Researcher: This site poses a mixed chemical problem. Greasy helix faces lie beside a loop with exposed backbone, and acidic and basic side chains sit close together. A binder has to cover the grease, satisfy the polar backbone and match each charge. The target is a HigA-family antidote protein from Verrucomicrobiae, and the binder is an 88-residue helical minibinder.
Target sequence: MNLKTNPAAGLIHDELEARGIAASRAAEGMHIPRSRLSDIFGGRKGVSVDTALRIERYLGISASLLMRLQADFDLSKATREKGAELKRTIKPLTV
Starting binder: HREEILEMVEDIRENLEIFVDTLELAGGELEDKIDRLEEAVEETGEPEDIEAGIDAVKNQIDIMARLVKIFKKQLEVNLEEVREVANQ

Backbone model:
């Protein structure tokens, strides 16, 4: 699994762009800090459940879809960053 | 390089499985929105309710198109990486 960028962030960004909505205006409409959207689009933060619900209300992108995409990305990233260390330090149960 | 390329191809397979599963989920949501449009017609028939249902269906189709675009872009990056390794 090798997702290079967060598809949940990409979906939100591209939807706002297609509708011509500035990120600052979207943040105001969703009642979240501007830095939260900036951090999501910049790859510094993932999409939380609370943010996914606000995006669903504001843009109509289902929170379930966003959280599934976010989970896939988190797993992909963690496997790349921690996978070898976890394999070395945690042994599979042998029964 | 064969072993490295085979691992990259397996990563691509897994990404495609995610893509297909995601589209299936989004397709189910499209069906639900079509059901809501049908209900708006049958139960109220009000132009505003019908228009809202139409907009919801169109928005879901647009979301699905963006999913395709996002995964296509990631697949293209992954395939270019395979090409680069294969040409070393």
């Amino acid at each position: 699994m090798n997702l290079k960028t967060n598809p949940a962030a990409g979906l939100i960004h591209d939807e706002l762009e297609a509708r011509g909505i500035a990120a600052s205006r979207a943040a105001e409409g969703m009642h979240i800090p501007r830095s939260r959207l900036s951090d999501i689009f910049g790859g510094r933060k993932g999409v939380s459940v609370d943010t996914a619900l606000r995006i669903e209300r504001y843009l109509g992108i289902s929170a379930s879809l966003l959280m599934r995409l976010q989970a896939d990305f988190d797993l992909s990233k963690a496997t790349r960053e921690k996978g070898a260390e976890l394999k070395r330090t945690i042994k599979p149960l042998t029964v | 390089h064969r072993e490295e390329i085979l691992e990259m191809v397996e990563d691509i397979r897994e990404n495609l499985e995610i893509f297909v599963d995601t589209l299936e989920l989004a397709g189910g949501e499209l069906e639900d929105k079509i059901d809501r449009l049908e209900e708006a017609v049958e139960e109220t028939g009000e132009p505003e309710d019908i228009e809202a249902g139409i907009d919801a269906v169109k928005n879901q189709i647009d979301i699905m198109a963006r999913l395709v675009k996002i995964f296509k872009k990631q697949l293209e990056v992954n395939l270019e990486e395979v090409r680069e390794v294969a040409n070393q």

Modeller: One caution first: the structures are computed, and so is every verdict on whether a mutation strengthens, weakens or preserves binding; nothing here is measured. The starting design is the first template. Its helix 1 runs past target residues Met1, Asp72, Leu69 and Ser62, while its helix 2 covers Leu11, Pro7 and Lys4.

Researcher: Take a double mutant, Ile18 to Val with Glu81 to Phe. On helix 1, Ile18 packs against the target's Met1 and Asp72; on helix 2, Glu81 forms a salt bridge with its Lys4. What consequence does the pair have for binding?

Modeller: Binding is predicted to become weaker, so the template stays. Val18 keeps both of its neighbours. Phe81 still lies against Lys4 but carries no charge to pair with it, which may be the cost, though the pair can't settle that. Binder Gln74 also loses a hydrogen bond to the backbone of Lys4.

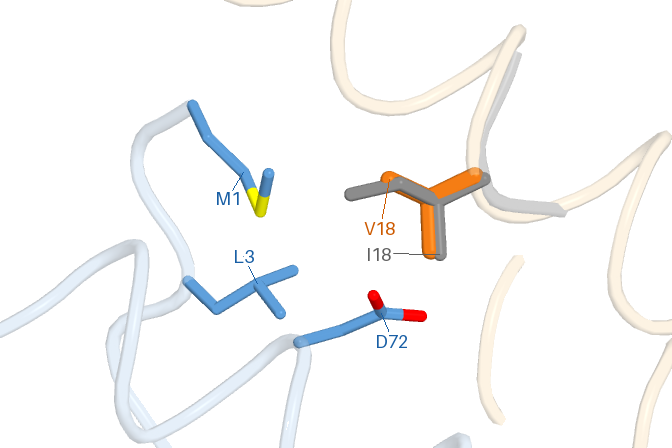
Binder Ile18 to Val near target Met1, Leu3 and Asp72, with the old side chain gray, the new one orange and the target blue. Dashes in these pictures mark polar contacts in a single prediction; a bond that most other predictions lack is treated as absent in the text.

Researcher: Next, Ile18 to Met with Leu67 to Trp. Ile18 touches Met1 and Asp72, and Leu67, on helix 2, packs against the target's Leu65 and Leu69. Is this bad news for the binder?

Modeller: Yes, bad news by prediction, and the template is kept. Met18 trades Met1 for Leu3, and Trp67 trades Leu65 for Pro7. Binder Asp11 loses its hydrogen bond to the backbone of Met1, and Ile63 and Arg66 both lose Leu11. The larger side chains perhaps disturb a fit that already works, but either could be responsible.

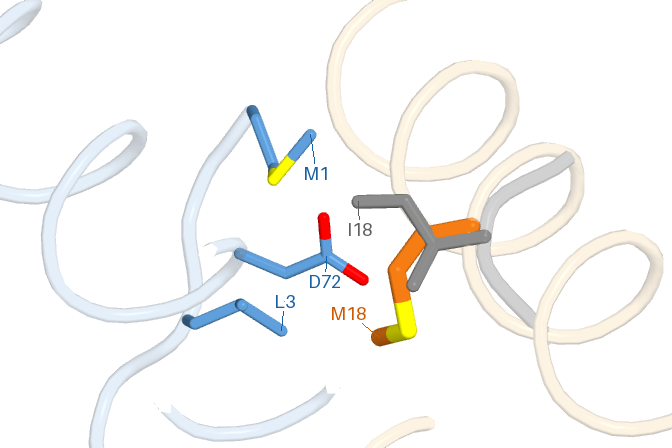
Binder Ile18 to Met near target Met1, Leu3 and Asp72.

Researcher: Now a single mutation, Gln74 to Trp. Gln74 sits on helix 2 and hydrogen-bonds to the backbone of Lys4 and Thr5, and to the Thr5 side chain. Claim: this mutant and the template bind about equally. True or false?

Modeller: False; the mutant is expected to bind far worse, and the template stands. The model can't place Trp74 with any confidence. Trp is bulky and mostly nonpolar, so it probably can't replace what the Gln amide offers this polar stretch.

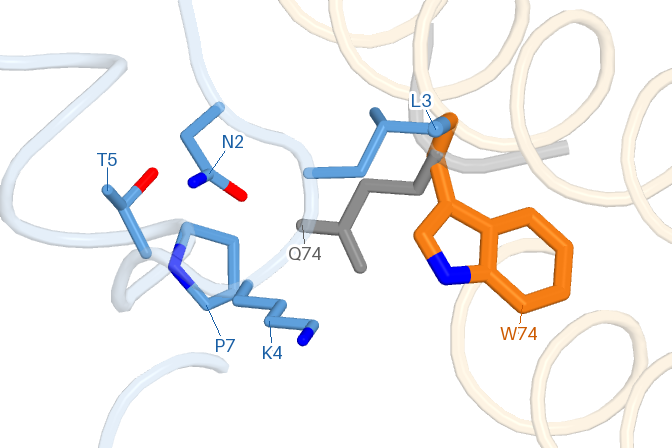
Binder Gln74 to Trp near target Asn2, Leu3, Lys4, Thr5 and Pro7.

Researcher: What consequence does Val77 to Ala have? Val77, also on helix 2, only grazes Lys4.

Modeller: Essentially none; predicted binding is about the same, and the template isn't replaced. Ala77 makes no lasting contact with the target. Little was there to lose, which likely explains the result.

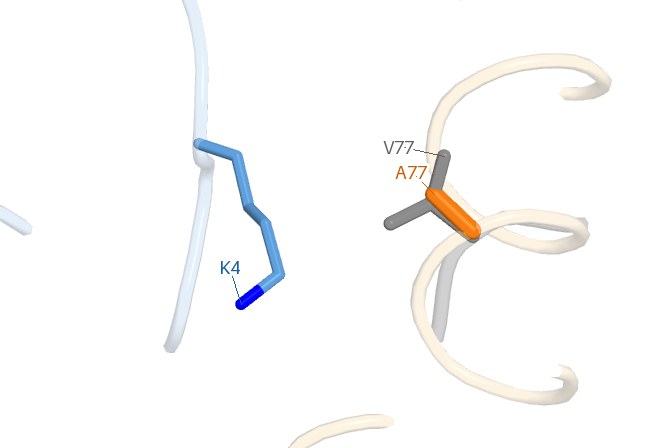
Binder Val77 to Ala near target Lys4.

Researcher: Back to Glu81, the partner of Lys4, this time mutated alone to Arg. Is that bad news?

Modeller: Yes, the prediction is weaker binding, and the template remains. Arg81 finds no stable place on the target, and Gln74 again loses its hydrogen bond to the Lys4 backbone. Reversing the charge opposite a lysine probably turns attraction into repulsion.

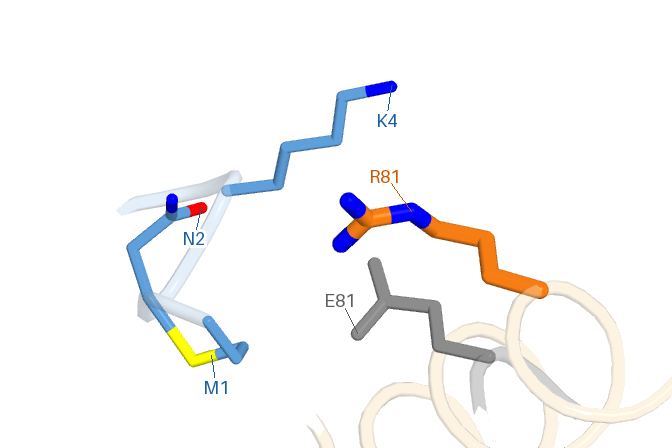
Binder Glu81 to Arg near target Met1, Asn2 and Lys4.

Researcher: Another pair: Asn15 to Asp with Ile18 to Val. Asn15, on helix 1, packs on Asn2 and hydrogen-bonds to its backbone; Ile18 touches Met1 and Asp72. Claim: the mutant and the template bind about equally. True or false?

Modeller: False; the mutant is predicted to bind better, and it becomes the new template. Asp15 keeps the hydrogen bond to the Asn2 backbone and now packs on Met1, Asn2 and Leu3. Val18 retains only Asp72. The wider reach of Asp15 may be what helps, but the two mutations aren't separated.

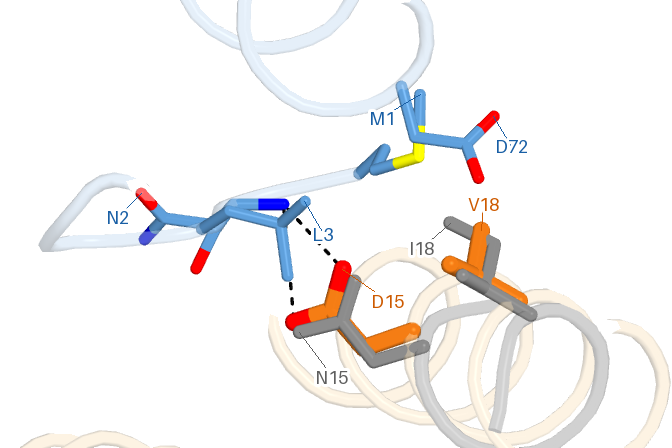
Binder Asn15 to Asp and Ile18 to Val near target Met1, Asn2, Leu3 and Asp72.

Researcher: On that template, consider Glu14 to His with Asn59 to Arg. Glu14 packs on Met1 and hydrogen-bonds to its backbone. Asn59, at the helix 2 end of the site, only brushes the target's Arg19. What consequence follows?

Modeller: Binding is predicted to weaken, so the Asp15, Val18 template is retained. His14 still packs on Met1 but loses the hydrogen bond, and Arg59 puts a positive charge near Arg19. Either change could plausibly hurt. Asp11 and Asp15 also lose some of their packing on the loop.

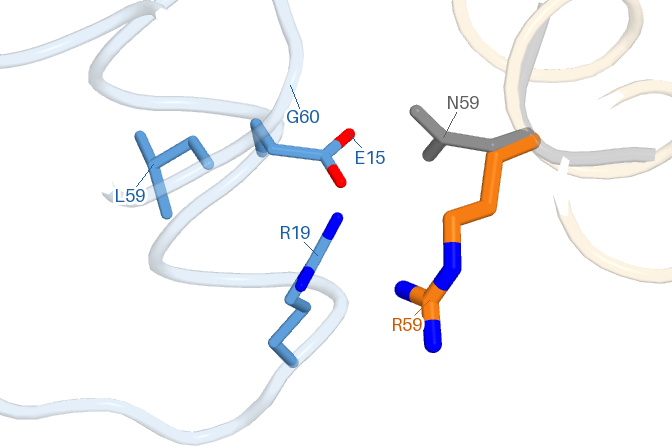
Binder Asn59 to Arg near target Glu15, Arg19, Leu59 and Gly60.

Researcher: And Asn59 to Asp alone, with the same faint contact to Arg19 at the outset? Is it bad news?

Modeller: Neither good nor bad: predicted binding is about the same, and the template doesn't change. The charge is suited to Arg19, yet Asp59 makes no steady contact here, which may be why nothing is gained.

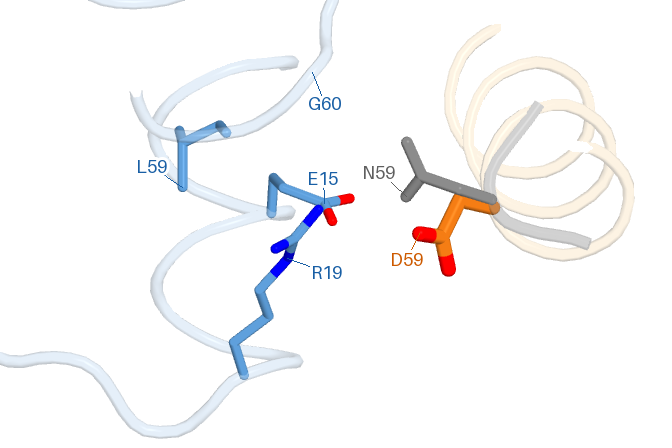
Binder Asn59 to Asp near target Glu15, Arg19, Leu59 and Gly60.

Researcher: Consider Asp15 to Asn with Gln74 to Ile. Asp15 packs on Met1, Asn2 and Leu3 and bonds to the Asn2 backbone; Gln74 holds Lys4 and Thr5 by hydrogen bonds. Claim: it binds about as well as the template. True or false?

Modeller: False; it is predicted to bind far worse, and the template holds. Asn15 keeps its hydrogen bond but not its packing. Ile74 packs on Leu3 and, having a purely hydrocarbon side chain, can't make the hydrogen bonds of Gln74. That loss probably matters, though the share due to each mutation is unknown.

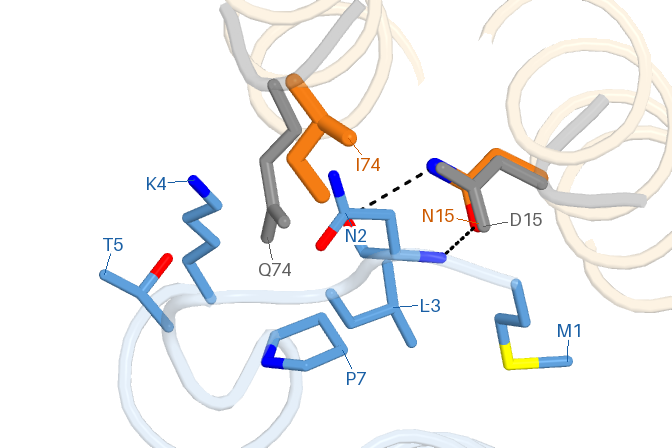
Binder Asp15 to Asn and Gln74 to Ile near target Met1, Asn2, Leu3, Lys4, Thr5 and Pro7.

Researcher: What consequence does Glu29 to Asn with Gln74 to Glu have? Glu29, far along helix 1, hydrogen-bonds to the target's Ser62, and Gln74 has its bonds to Lys4 and Thr5.

Modeller: Much weaker binding, by prediction; the template survives. Neither new side chain settles into a trustworthy position. Glu74 is close to Gln in size but swaps a neutral amide for a charge, which may not suit this spot, even near a lysine. Asn29 may contribute too.

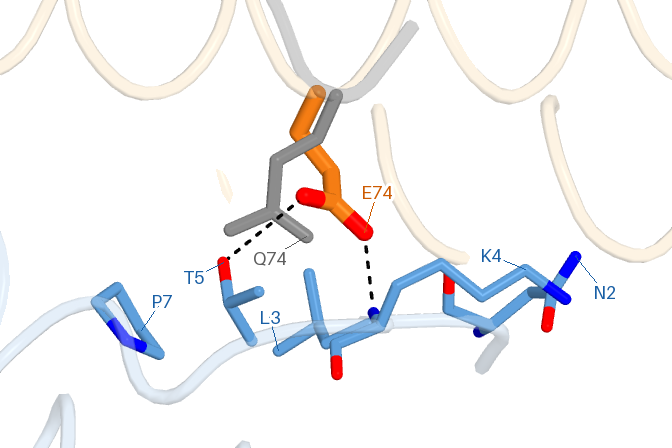
Binder Gln74 to Glu near target Asn2, Leu3, Lys4, Thr5 and Pro7.

Researcher: Then Asp11 to His with Leu25 to Trp, both on helix 1. Asp11 packs on Met1 and Asn2 and hydrogen-bonds to the Met1 backbone; Leu25 packs on Leu65 and Arg68. Is it bad news?

Modeller: Yes, very bad news in the prediction, and the template is unchanged. Trp25 actually gains neighbours, touching Ser62, Ser64, Leu65 and Arg68. His11 loses the target altogether, and Glu14 lets go of Met1. The weakened hold on Met1 may outweigh the extra contacts, but the pair leaves this open.

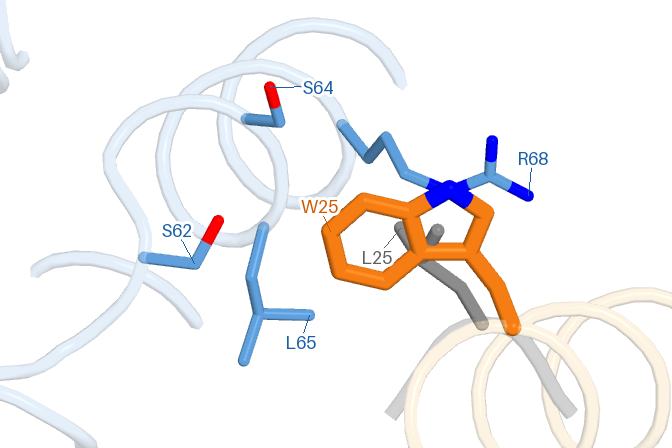
Binder Leu25 to Trp near target Ser62, Ser64, Leu65 and Arg68.

Researcher: Claim: the His1 to Pro mutant and the template bind about equally. His1 is in the loop at the binder's start and touches nothing on the target. True or false?

Modeller: True, about equally, as far as the prediction goes, and the template is kept. Pro1 touches nothing either, which fits the absence of any effect.

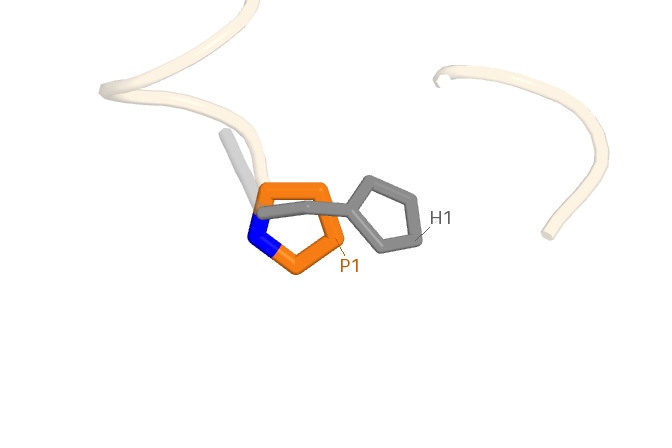
Binder His1 to Pro, with no target residue close enough to be drawn.

Researcher: Asp62, on helix 2, also has no steady target contact. What consequence does Asp62 to Gly have?

Modeller: Binding is predicted to become stronger, and Gly62 joins Asp15 and Val18 in the new template. The contacts don't explain it: Gly62 touches nothing on the target, and Arg66 even loses its packing on Leu11.

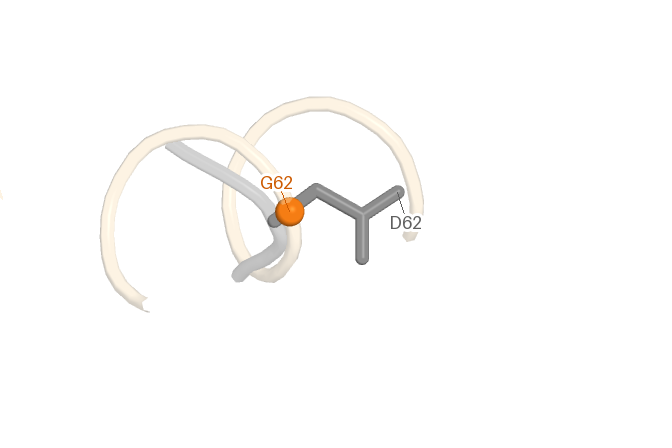
Binder Asp62 to Gly, with no target residue close enough to be drawn.

Researcher: From there, Thr22 to Asp. Thr22, mid-helix 1, packs on the target's Leu69. Is this mutation bad news?

Modeller: Yes, and on a large scale: predicted binding is far weaker, so the template stays. Asp22 sits near the target's Asp72, and two negative charges likely repel. Asp11 and Glu14 also lose contacts with Met1.

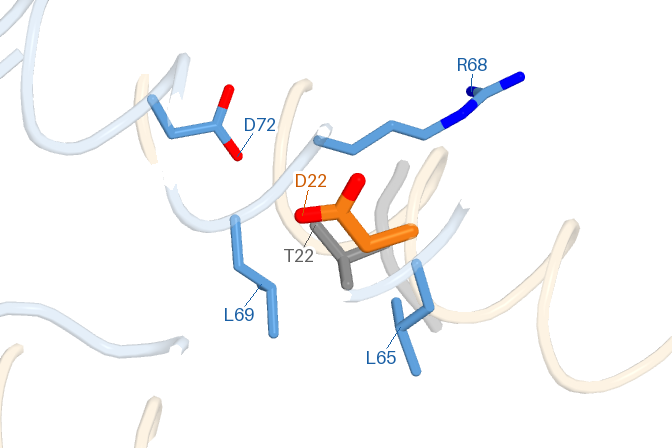
Binder Thr22 to Asp near target Leu65, Arg68, Leu69 and Asp72.

Researcher: Now Glu14 to Asp with Glu81 to His. Glu14 packs on Met1 and bonds to its backbone; Glu81 pairs with Lys4. Claim: this binds about as well as the template. True or false?

Modeller: False; it is expected to bind far worse, and the template is kept. Neither Asp14 nor His81 holds a steady contact. Asp is shorter than Glu and may not reach Met1, while His lacks the negative charge that Lys4 favors. The blame can't be divided.

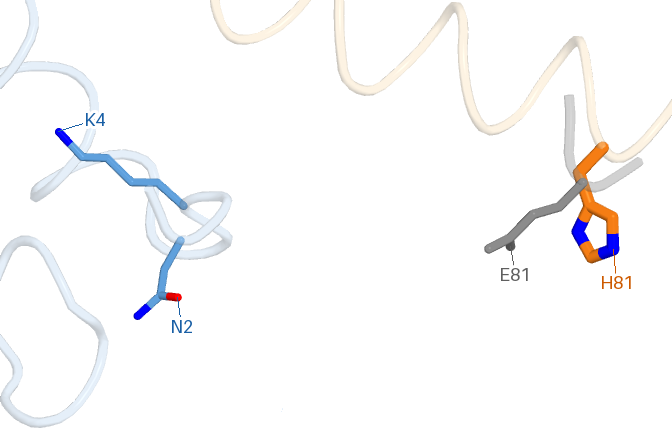
Binder Glu81 to His near target Asn2 and Lys4.

Researcher: What consequence does Glu29 to Asp with Asn59 to Asp have? Glu29 hydrogen-bonds to Ser62, and Asn59 brushes Arg19.

Modeller: Stronger binding is predicted, and this mutant becomes the template. Asp29 keeps the bond to Ser62, and Asp59 now forms a salt bridge with Arg19. Binder Asp21 also pairs with Arg68, and Lys33 hydrogen-bonds to the Gly60 backbone. The new charge pairing probably helps, but Asp59 alone made no difference on an earlier template, so the credit stays shared.

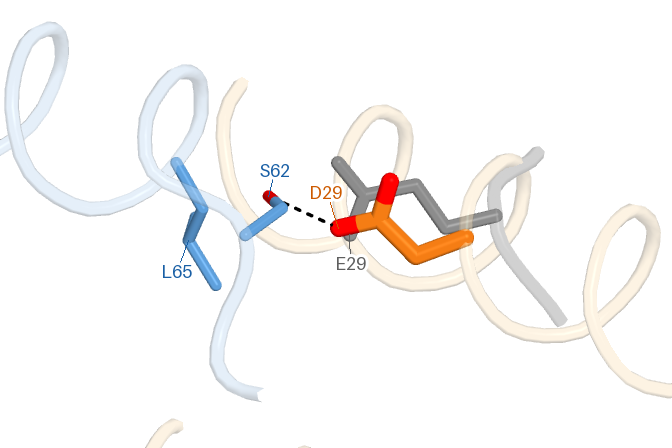
Binder Glu29 to Asp near target Ser62 and Leu65.

Researcher: Where does that leave the design?

Modeller: This last template is the best overall, predicted to bind far better than the start. It carries Asp15, Val18, Asp29, Asp59 and Gly62.
Final binder: HREEILEMVEDIREDLEVFVDTLELAGGDLEDKIDRLEEAVEETGEPEDIEAGIDAVKDQIGIMARLVKIFKKQLEVNLEEVREVANQ

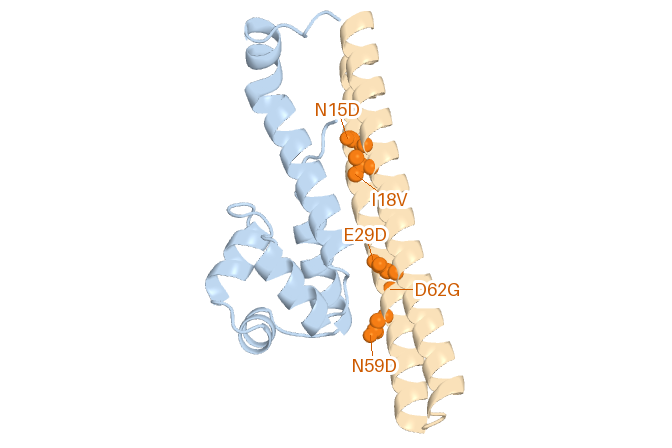
The whole final complex, target pale blue and binder pale orange, with side chains that differ from the start as orange spheres.

Researcher: So what does this target want from a binder?

Modeller: For the loop from Met1 to Thr5, the predictions favor polar and acidic side chains. Gln74 is the clearest case: Trp alone is very costly, and Ile and Glu both appear in mutants that fare far worse. Position 81 wants a negative charge for Lys4; Arg alone weakens binding, and Phe and His fail in pairs. Asp11, Glu14 and Asp15 look worth keeping around Met1 and Asn2, though the evidence there comes only from pairs.

Along the helices, keep modest, uncharged side chains against the grease: Thr22 by Leu69, Leu25 by Arg68 and Leu67 by Leu69. An acid at 22, near Asp72, is strongly disfavored. Trp at 25 or 67 appears only in losing pairs, so caution is fair but proof is lacking. Val18 is acceptable, having featured in both a weaker and a stronger pair. Ile63, Ile70 and Phe71 cover Leu11 and Pro7, but no mutation tests them.

At the far end, acids suit Ser62 and Arg19, through Asp29 and Asp59, while a positive charge at 59 is best avoided. Positions 1 and 77 tolerate the changes tried. Gly62 is favored for reasons the contacts don't show.